# Editing a minibinder against a Xylariales ketoreductase domain protein

The target is a ketoreductase (KR) domain-containing protein from Xylariales.

Target sequence: MATASLEAANLFNVKGLVAVITGGGSGLGLMMAHALALNGAHKVYIIGRRQSVLEAASKSVPTNNIIPIVGDVLSKDSLASAVSQITSDVGYINIFIANSGIGGPQAALSKPLPPNSTLQDFIQSWSSVSIEEYEKTFELNVSAVWFSIMAFLPLLEKGNEKGNVAQRSQVLTTSSIAGFNGMAPSYRI

Starting minibinder: SMNMSALTIVRLVKRMLEAQNKDKKDEDKDTLEILSAIPSPDGKSSTVTFKLTGEIPFLHSQEV

The predicted pose of the binder on its target:
Amino acid sequence: MATASLEAANLFNVKGLVAVITGGGSGLGLMMAHALALNGAHKVYIIGRRQSVLEAASKSVPTNNIIPIVGDVLSKDSLASAVSQITSDVGYINIFIANSGIGGPQAALSKPLPPNSTLQDFIQSWSSVSIEEYEKTFELNVSAVWFSIMAFLPLLEKGNEKGNVAQRSQVLTTSSIAGFNGMAPSYRI
Amino acid sequence: SMNMSALTIVRLVKRMLEAQNKDKKDEDKDTLEILSAIPSPDGKSSTVTFKLTGEIPFLHSQEV
């Protein structure tokens, strides 16, 4: 009770927090961006490849504290540019959320099948992806998480020095068994 | 002294979704159920497992 009470008070008060979310323009990333932005975060930087998606996400809250940064987590130059922009703007961050989803063949495999799909339709759909394409997508997404965290570590350490929040700076990662969830829900007869 | 950053974010998302769902049809609702929140022995990291509209993502946080 007492330990949870102290941490709960800190955890329920995100006021003044500066966050960066990769993949923050849609889905779970956007849900997290909204949750932080609407509950007193100072700034929430969202990184993604599509400017129009990021701009729509930034405009979706009245707080004007979701800041779009166009970038590609698979490019070290793009990561360095994003770090440079945030460094110039605020100079620290408290939370980095690595939430770029798995792209490529796995993203295609997560699409629901038509309502009358059979088991064979499911097998054919999920077997159409080459093993090489599947493995390449997996490797790239793992590398992107690692290198994006590495790129943002200096800003996170500045967050440890800032004193704007009670917690130490955090790296958050999302992961999902969506590949298997997509298979199971899609063909449950 | 447990790292509660992931749990806080997931709880905020859950609360936000509940507010948004008030005006949605059941088929359009996004729901979030927290399944577990497991801290590391040293308290510097934690993993929250939750169900989001039929998917089971994880959110893991680690002190820097």

All structures and changes in binding described here are computed predictions, not measurements.

## 1. N3→S/R11→Q

The variant N3→S/R11→Q ranks about the same as the starting design, which remains the baseline. Binder N3, in the N-terminal loop, hydrogen-bonds to target Q170, and the shorter serine gives up that bond. Position 11, in the binder's helix, has no consistent partner as arginine or glutamine. At the far end of the chain, binder V64 also loses contact with target V171. The bond from N3 therefore seems dispensable, at least in this combination.

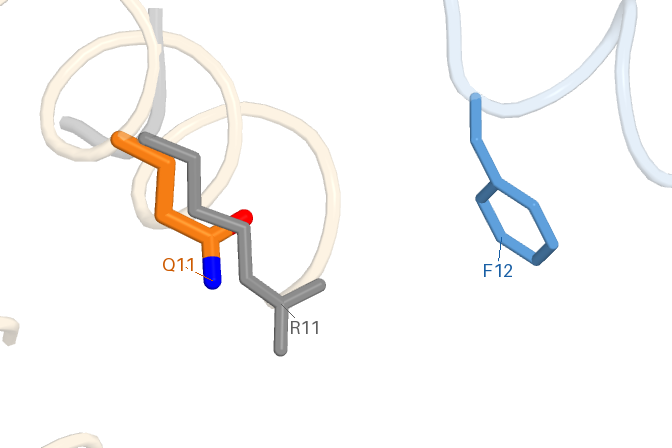
Binder edit R11→Q near target F12, with the old side chain in gray, the new one in orange and the target in blue. In every panel, a dashed line is a polar contact in that particular model; the text follows the consensus of the predictions, so the two can differ.

## 2. S1→T/Q20→N

With S1→T/Q20→N, expected binding is essentially unchanged, and neither edit is kept. The binder's first residue and its helix position 20 make no lasting contact with the target before or after. Binder T8 picks up a contact with target F12, without evident benefit. Exchanging similar polar residues outside the interface often matters little.

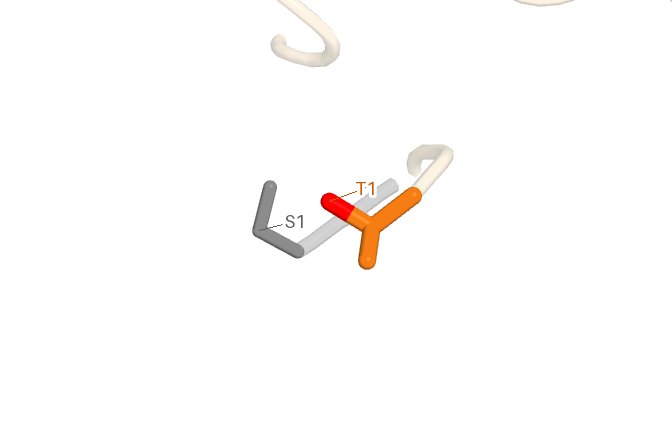
Binder edit S1→T, with no target residue close enough to draw.

## 3. F58→H

F58→H is expected to make a stronger binder, and this variant becomes the baseline. Position 58 lies in the binder's third strand, which pairs with a target strand through backbone hydrogen bonds. Its own backbone bond to target S175 survives the edit.

The contacts change elsewhere: binder S5 gains a hydrogen bond to target Q170 and rests against target F12, while binder T8 stops packing against target L11. The phenylalanine had no steady packing partner on the target, so a smaller, more polar ring may suit the site better. The gain could also come from the adjustment around S5.

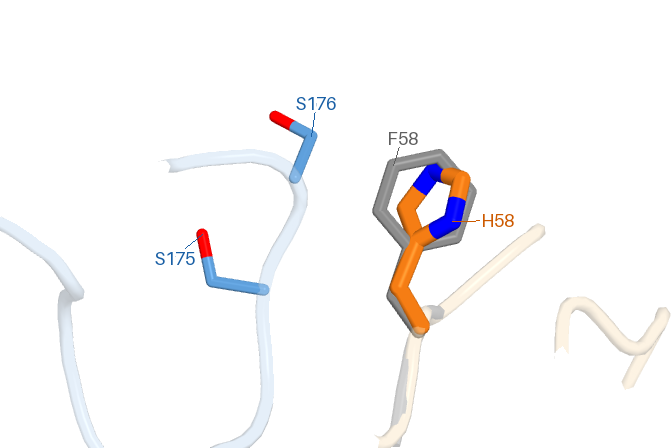
Binder edit F58→H beside target S175 and S176.

## 4. I9→V

The I9→V variant ranks level with the baseline and is not carried forward. From the binder's helix, I9 reaches target M32 and L36. Valine, one carbon smaller, keeps only M32, while binder L59 adds a contact with target T174. This hydrophobic patch appears to tolerate a little trimming.

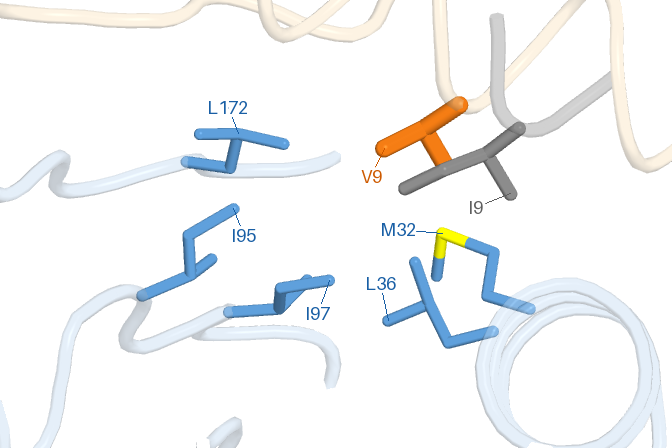
Binder edit I9→V among target M32, L36, I95, I97 and L172.

## 5. S61→G

S61→G ranks far worse, so the serine stays. Binder S61 sits in the third strand against target L172, between two residues that hydrogen-bond to the target's backbone. With glycine there, the binder can no longer be placed reliably, leaving no new contacts to interpret. Glycine removes the side chain and makes the backbone more flexible, which plausibly undermines the strand pairing.

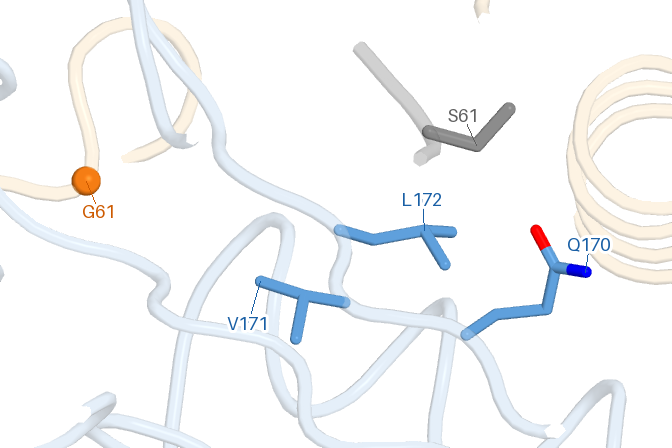
Binder edit S61→G overlaid on the baseline pose, with target Q170, V171 and L172.

## 6. L59→G/E63→D

The pair L59→G/E63→D is expected to give a much weaker binder and is discarded. Both positions belong to the third strand. In the baseline, L59 nestles against target M32 and L172, and E63 lies against target R168. The variant has no dependable predicted pose.

Replacing a hydrophobic strand residue with glycine is the more drastic change. Aspartate, however, shortens the reach of the negative charge toward the arginine, and the two effects cannot be separated here.

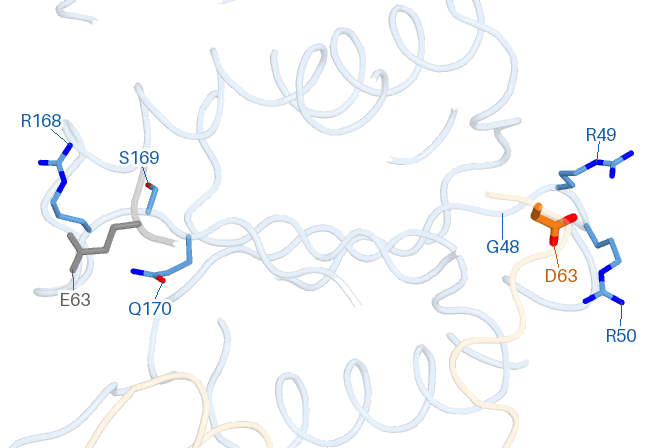
Binder edit E63→D overlaid on the baseline pose, with target residues including R168, S169 and Q170.

## 7. Q62→N

On its own, Q62→N ranks far worse, and the baseline stands. Binder Q62, in the third strand, pairs backbone to backbone with target V171. After the edit, the binder's placement is uncertain.

Asparagine keeps the amide and could in principle make the same backbone bond, so the contacts do not explain the loss. One possibility is that asparagine, which favors extended strands less than glutamine does, unsettles the local conformation.

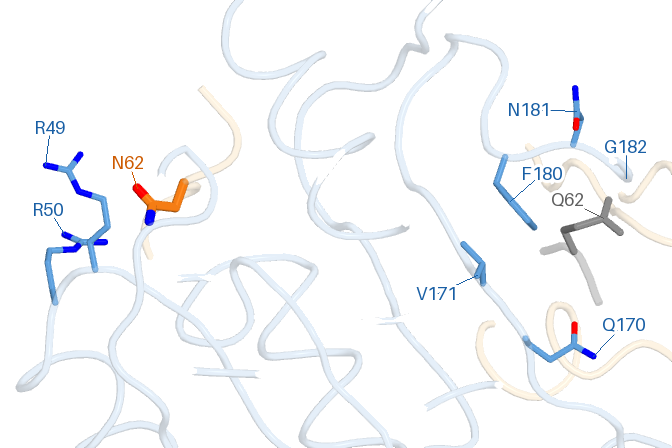
Binder edit Q62→N overlaid on the baseline pose, with target residues including Q170, V171 and F180.

## 8. L12→I/P57→G

A much weaker binder is expected from L12→I/P57→G, and both edits are dropped. In the baseline, helix residue L12 fits against target V14 and N39, while P57, early in the third strand, meets target L28. No convincing arrangement emerges for the variant. Isoleucine branches closer to the backbone than leucine and may fit the helix less well, and glycine may loosen the strand. Either or both could be responsible.

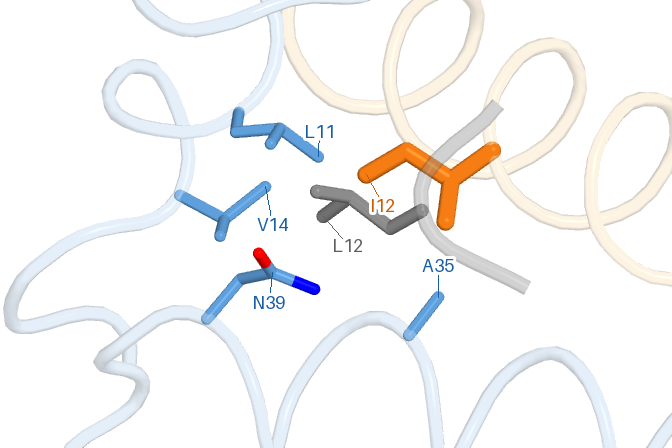
Binder edit L12→I with target L11, V14, A35 and N39.

## 9. L52→F

L52→F leaves the ranking about where it was, so the baseline keeps leucine. In the binder's second strand, L52 touches target L28 and M31. Phenylalanine holds on to M31 alone, and binder L59 gains a contact with target T174. The site seems to accept a larger hydrophobic group without rewarding the extra bulk.

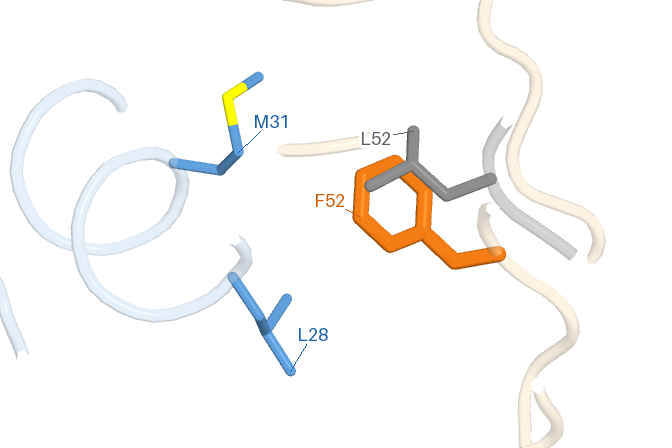
Binder edit L52→F next to target L28 and M31.

## 10. L59→F/H60→N

Together, L59→F/H60→N rank worse and are set aside. Locally, the third strand looks intact: F59 retains target M32 and L172 and adds T174, and N60 preserves the backbone bond to target T173. Farther away, binder S5 loses its hydrogen bond to target Q170.

The bulky ring might nudge the binder's helix, or asparagine might support the strand less well than histidine. In either case, an added contact does not guarantee a better design.

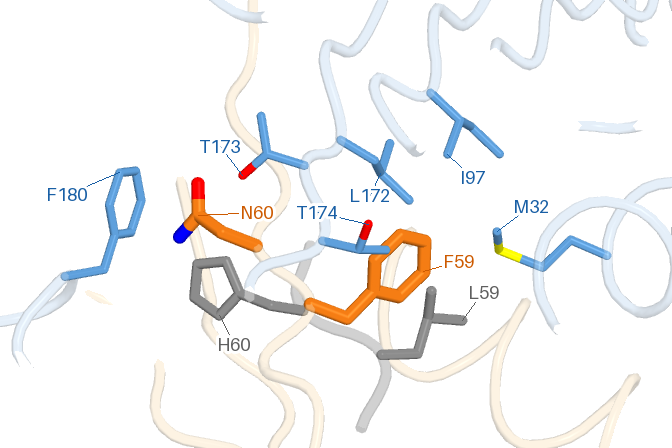
Binder edits L59→F/H60→N with target residues including M32, L172, T173 and T174.

## 11. L12→Q

The L12→Q variant is expected to be a weaker binder and is not adopted. Glutamine at this helix position still meets target N39 but loses the leucine's contact with target V14. Because the edit comes alone, it points directly to position 12, where a polar amide is probably a poor partner for the target's hydrophobic valine.

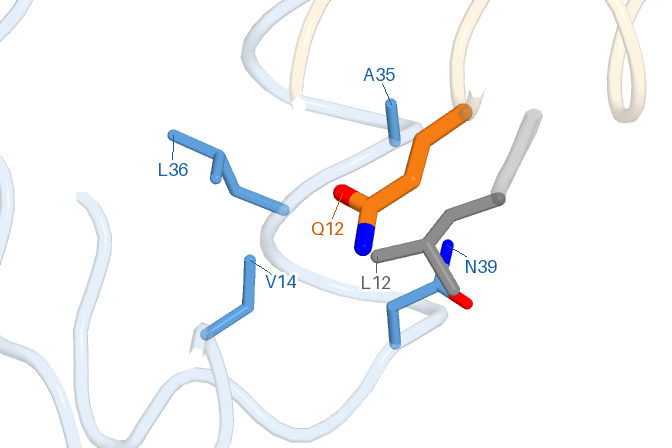
Binder edit L12→Q among target V14, A35, L36 and N39.

## 12. S5→E/E63→L

S5→E/E63→L ranks worse, leaving the baseline in place. Near the start of the helix, binder S5 touches target F12 and Q170 and hydrogen-bonds to the latter. The longer glutamate still lies against Q170, but it loses F12 and bonds to target Q167 instead. In the third strand, position 63 trades target R168 for Q170.

The cost may come from crowding a site suited to a small residue, from removing a negative charge beside an arginine, or from both.

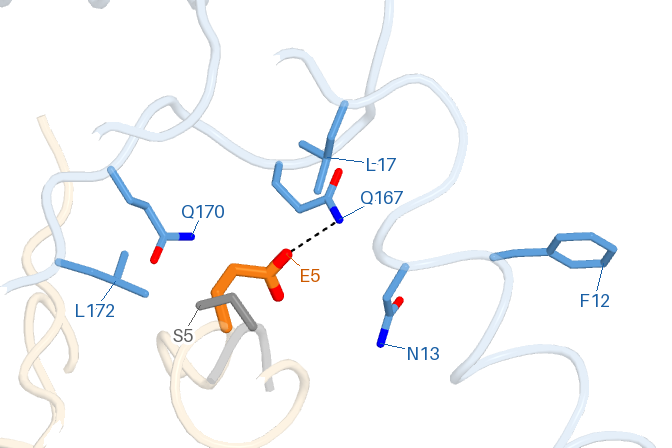
Binder edit S5→E with target residues including F12, Q167 and Q170.

## 13. L17→V/H58→V

No clear change in binding is expected from L17→V/H58→V, and the baseline is retained. Shortening helix residue 17 removes its contact with target M31, and binder L52 loses target L28. Meanwhile V58 keeps the backbone bond to target S175 and leans on target I177. Binder I56 also meets I177 and forms a backbone bond with it, extending the strand pairing.

Valine generally suits strands better than helices, so a gain in one place may be cancelling a loss in the other.

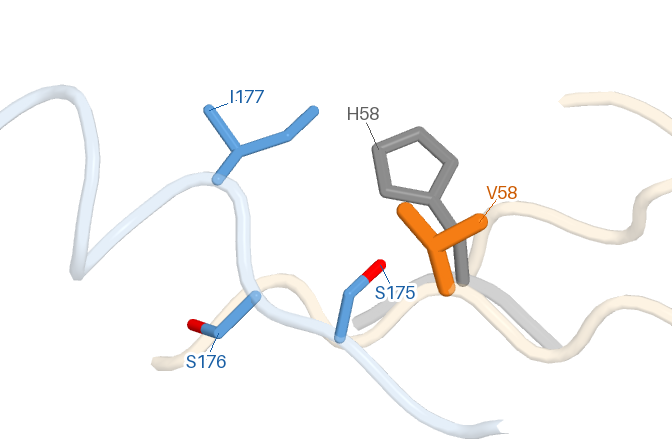
Binder edit H58→V alongside target S175, S176 and I177.

## 14. F50→Y/V64→M

F50→Y/V64→M ranks far worse and is rejected. In the baseline, F50 of the second strand rests on target L28. The binder's final residue, V64, tucks among target L156, S169, Q170 and V171, while its backbone hydrogen-bonds to target N160, R168 and S169.

The variant cannot be positioned with confidence. A long methionine may not fit where the compact valine sat, though the tyrosine's added hydroxyl near a hydrophobic contact could contribute too.

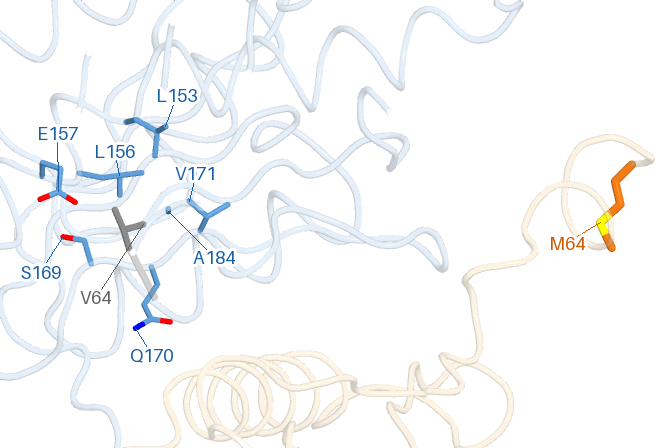
Binder edit V64→M overlaid on the baseline pose, with target residues including L153, L156, S169 and V171.

## 15. A6→F/V64→Q

With A6→F/V64→Q, the design is expected to be a much weaker binder, and neither edit is kept. Helix residue A6 only grazes target L172 in the baseline, whereas the terminal V64 is closely surrounded by target residues. Again the prediction yields no trustworthy pose.

Phenylalanine may be too large for position 6, and glutamine too long and polar for position 64. Both variants that replace V64 fare badly, which suggests the valine matters, although neither isolates it.

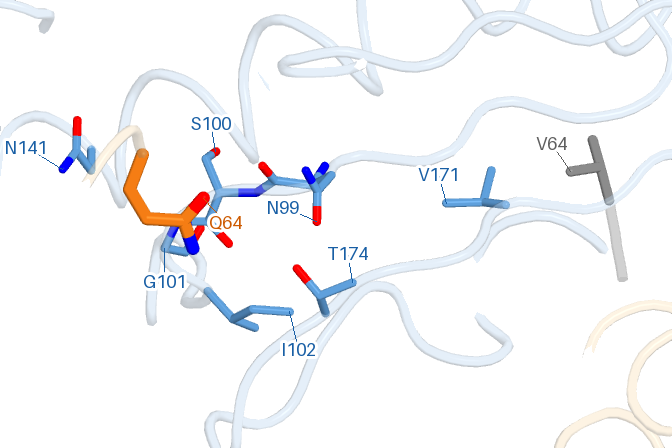
Binder edit V64→Q overlaid on the baseline pose, with target residues including N99, V171 and T174.

## 16. S5→N/L12→S

The helix edits S5→N/L12→S rank far worse and are not carried forward. Binder N5 keeps both the packing and the hydrogen bond with target Q170 but loses target F12. Binder S12 no longer reaches target V14 and merely brushes target A35 and N39.

As with L12→Q, a polar replacement forfeits the leucine's hydrophobic contact. That makes position 12 a likely contributor, though the edit at position 5 may add to the loss.

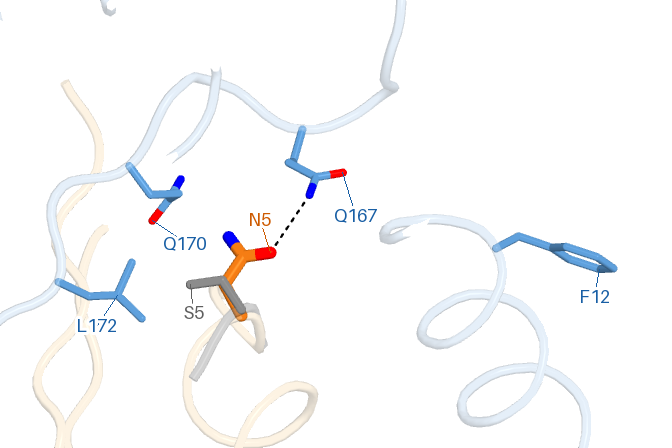
Binder edit S5→N with target F12, Q167, Q170 and L172.

## 17. N3→M

A weaker binder is expected from N3→M, so asparagine stays. Methionine in this loop loses the hydrogen bond to target Q170 and finds no regular partner. Serine lost the same bond in the first variant without a clear penalty, so the missing bond is an incomplete explanation. Perhaps this position prefers a small polar side chain to a long hydrophobic one.

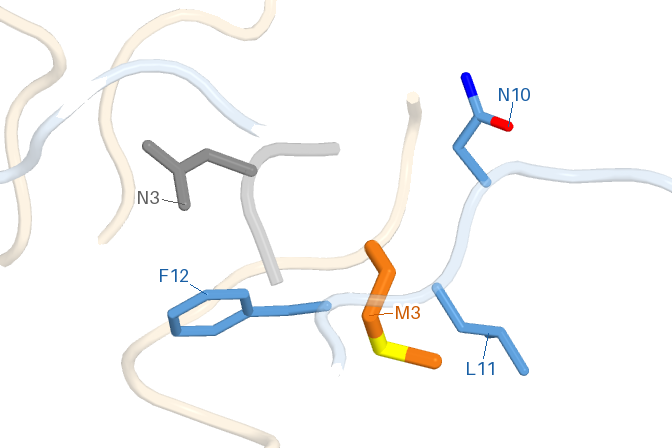
Binder edit N3→M near target N10, L11 and F12.

## 18. K22→E/P57→K

K22→E/P57→K ranks better and becomes the baseline. Helix position 22 has no consistent target contact with either charge. In the third strand, the proline's contact with target L28 gives way to a lysine that only skims target S175 and S176.

These contacts do not account for the gain. Replacing proline restores a backbone NH and may let the strand take a more regular shape, while the charge reversal could act through longer-range electrostatics. Neither edit can be credited alone.

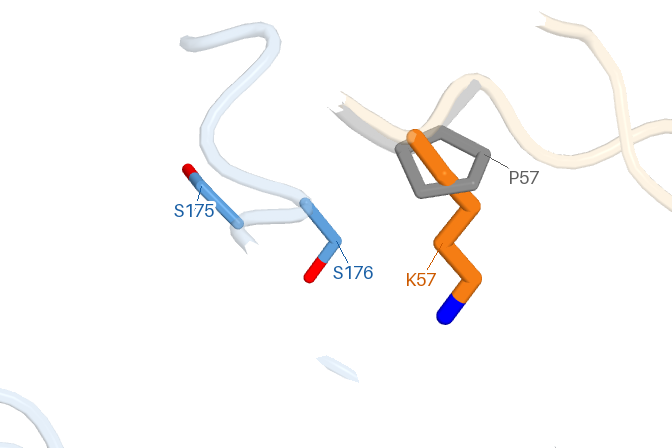
Binder edit P57→K beside target S175 and S176.

## The resulting design

The best design carries K22→E/P57→K/F58→H. It ranks far better than the starting design, and its interface is predicted with confidence.

Final sequence: SMNMSALTIVRLVKRMLEAQNEDKKDEDKDTLEILSAIPSPDGKSSTVTFKLTGEIKHLHSQEV

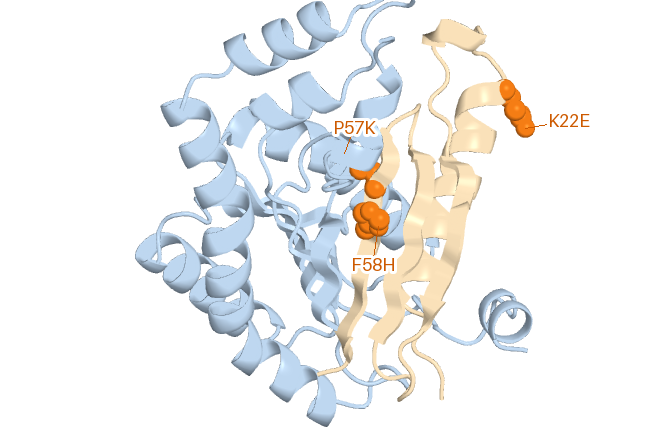
The whole final complex, with the target in pale blue, the binder in pale orange and the side chains that differ from the start as orange spheres.

## What this target wants from a binder

The predictions favor a binder strand that pairs with the target's own, with binder positions 58, 60 and 62 bonding to the backbones of target S175, T173 and V171. Side chains matter even there: histidine outranks phenylalanine at 58, and glutamine far outranks asparagine at 62. The intervening binder residues supply packing, with the hydrophobic L59 against target M32 and L172, and S61 against L172. At the end of the binder, the favored designs keep an acidic E63 beside target R168 and a compact, hydrophobic V64, although the evidence for positions 59, 63 and 64 comes from paired edits. E22 and K57 are likewise supported only as a pair.

The predictions also favor a hydrophobic helix face. Binder I9, L12, V13, M16 and L17 cover the target surface around V14, M31 and M32, with F50 and L52 extending that cover to target L28. Leucine at binder position 12 has the clearest support, whereas positions 9 and 52 tolerate a change of hydrophobic size. Small polar residues appear to suit binder positions 3 and 5, near target Q170.

The changes to avoid, on these predictions, are glycine or asparagine within the pairing strand, polar residues at position 12, methionine at position 3 and, probably, longer side chains at position 64.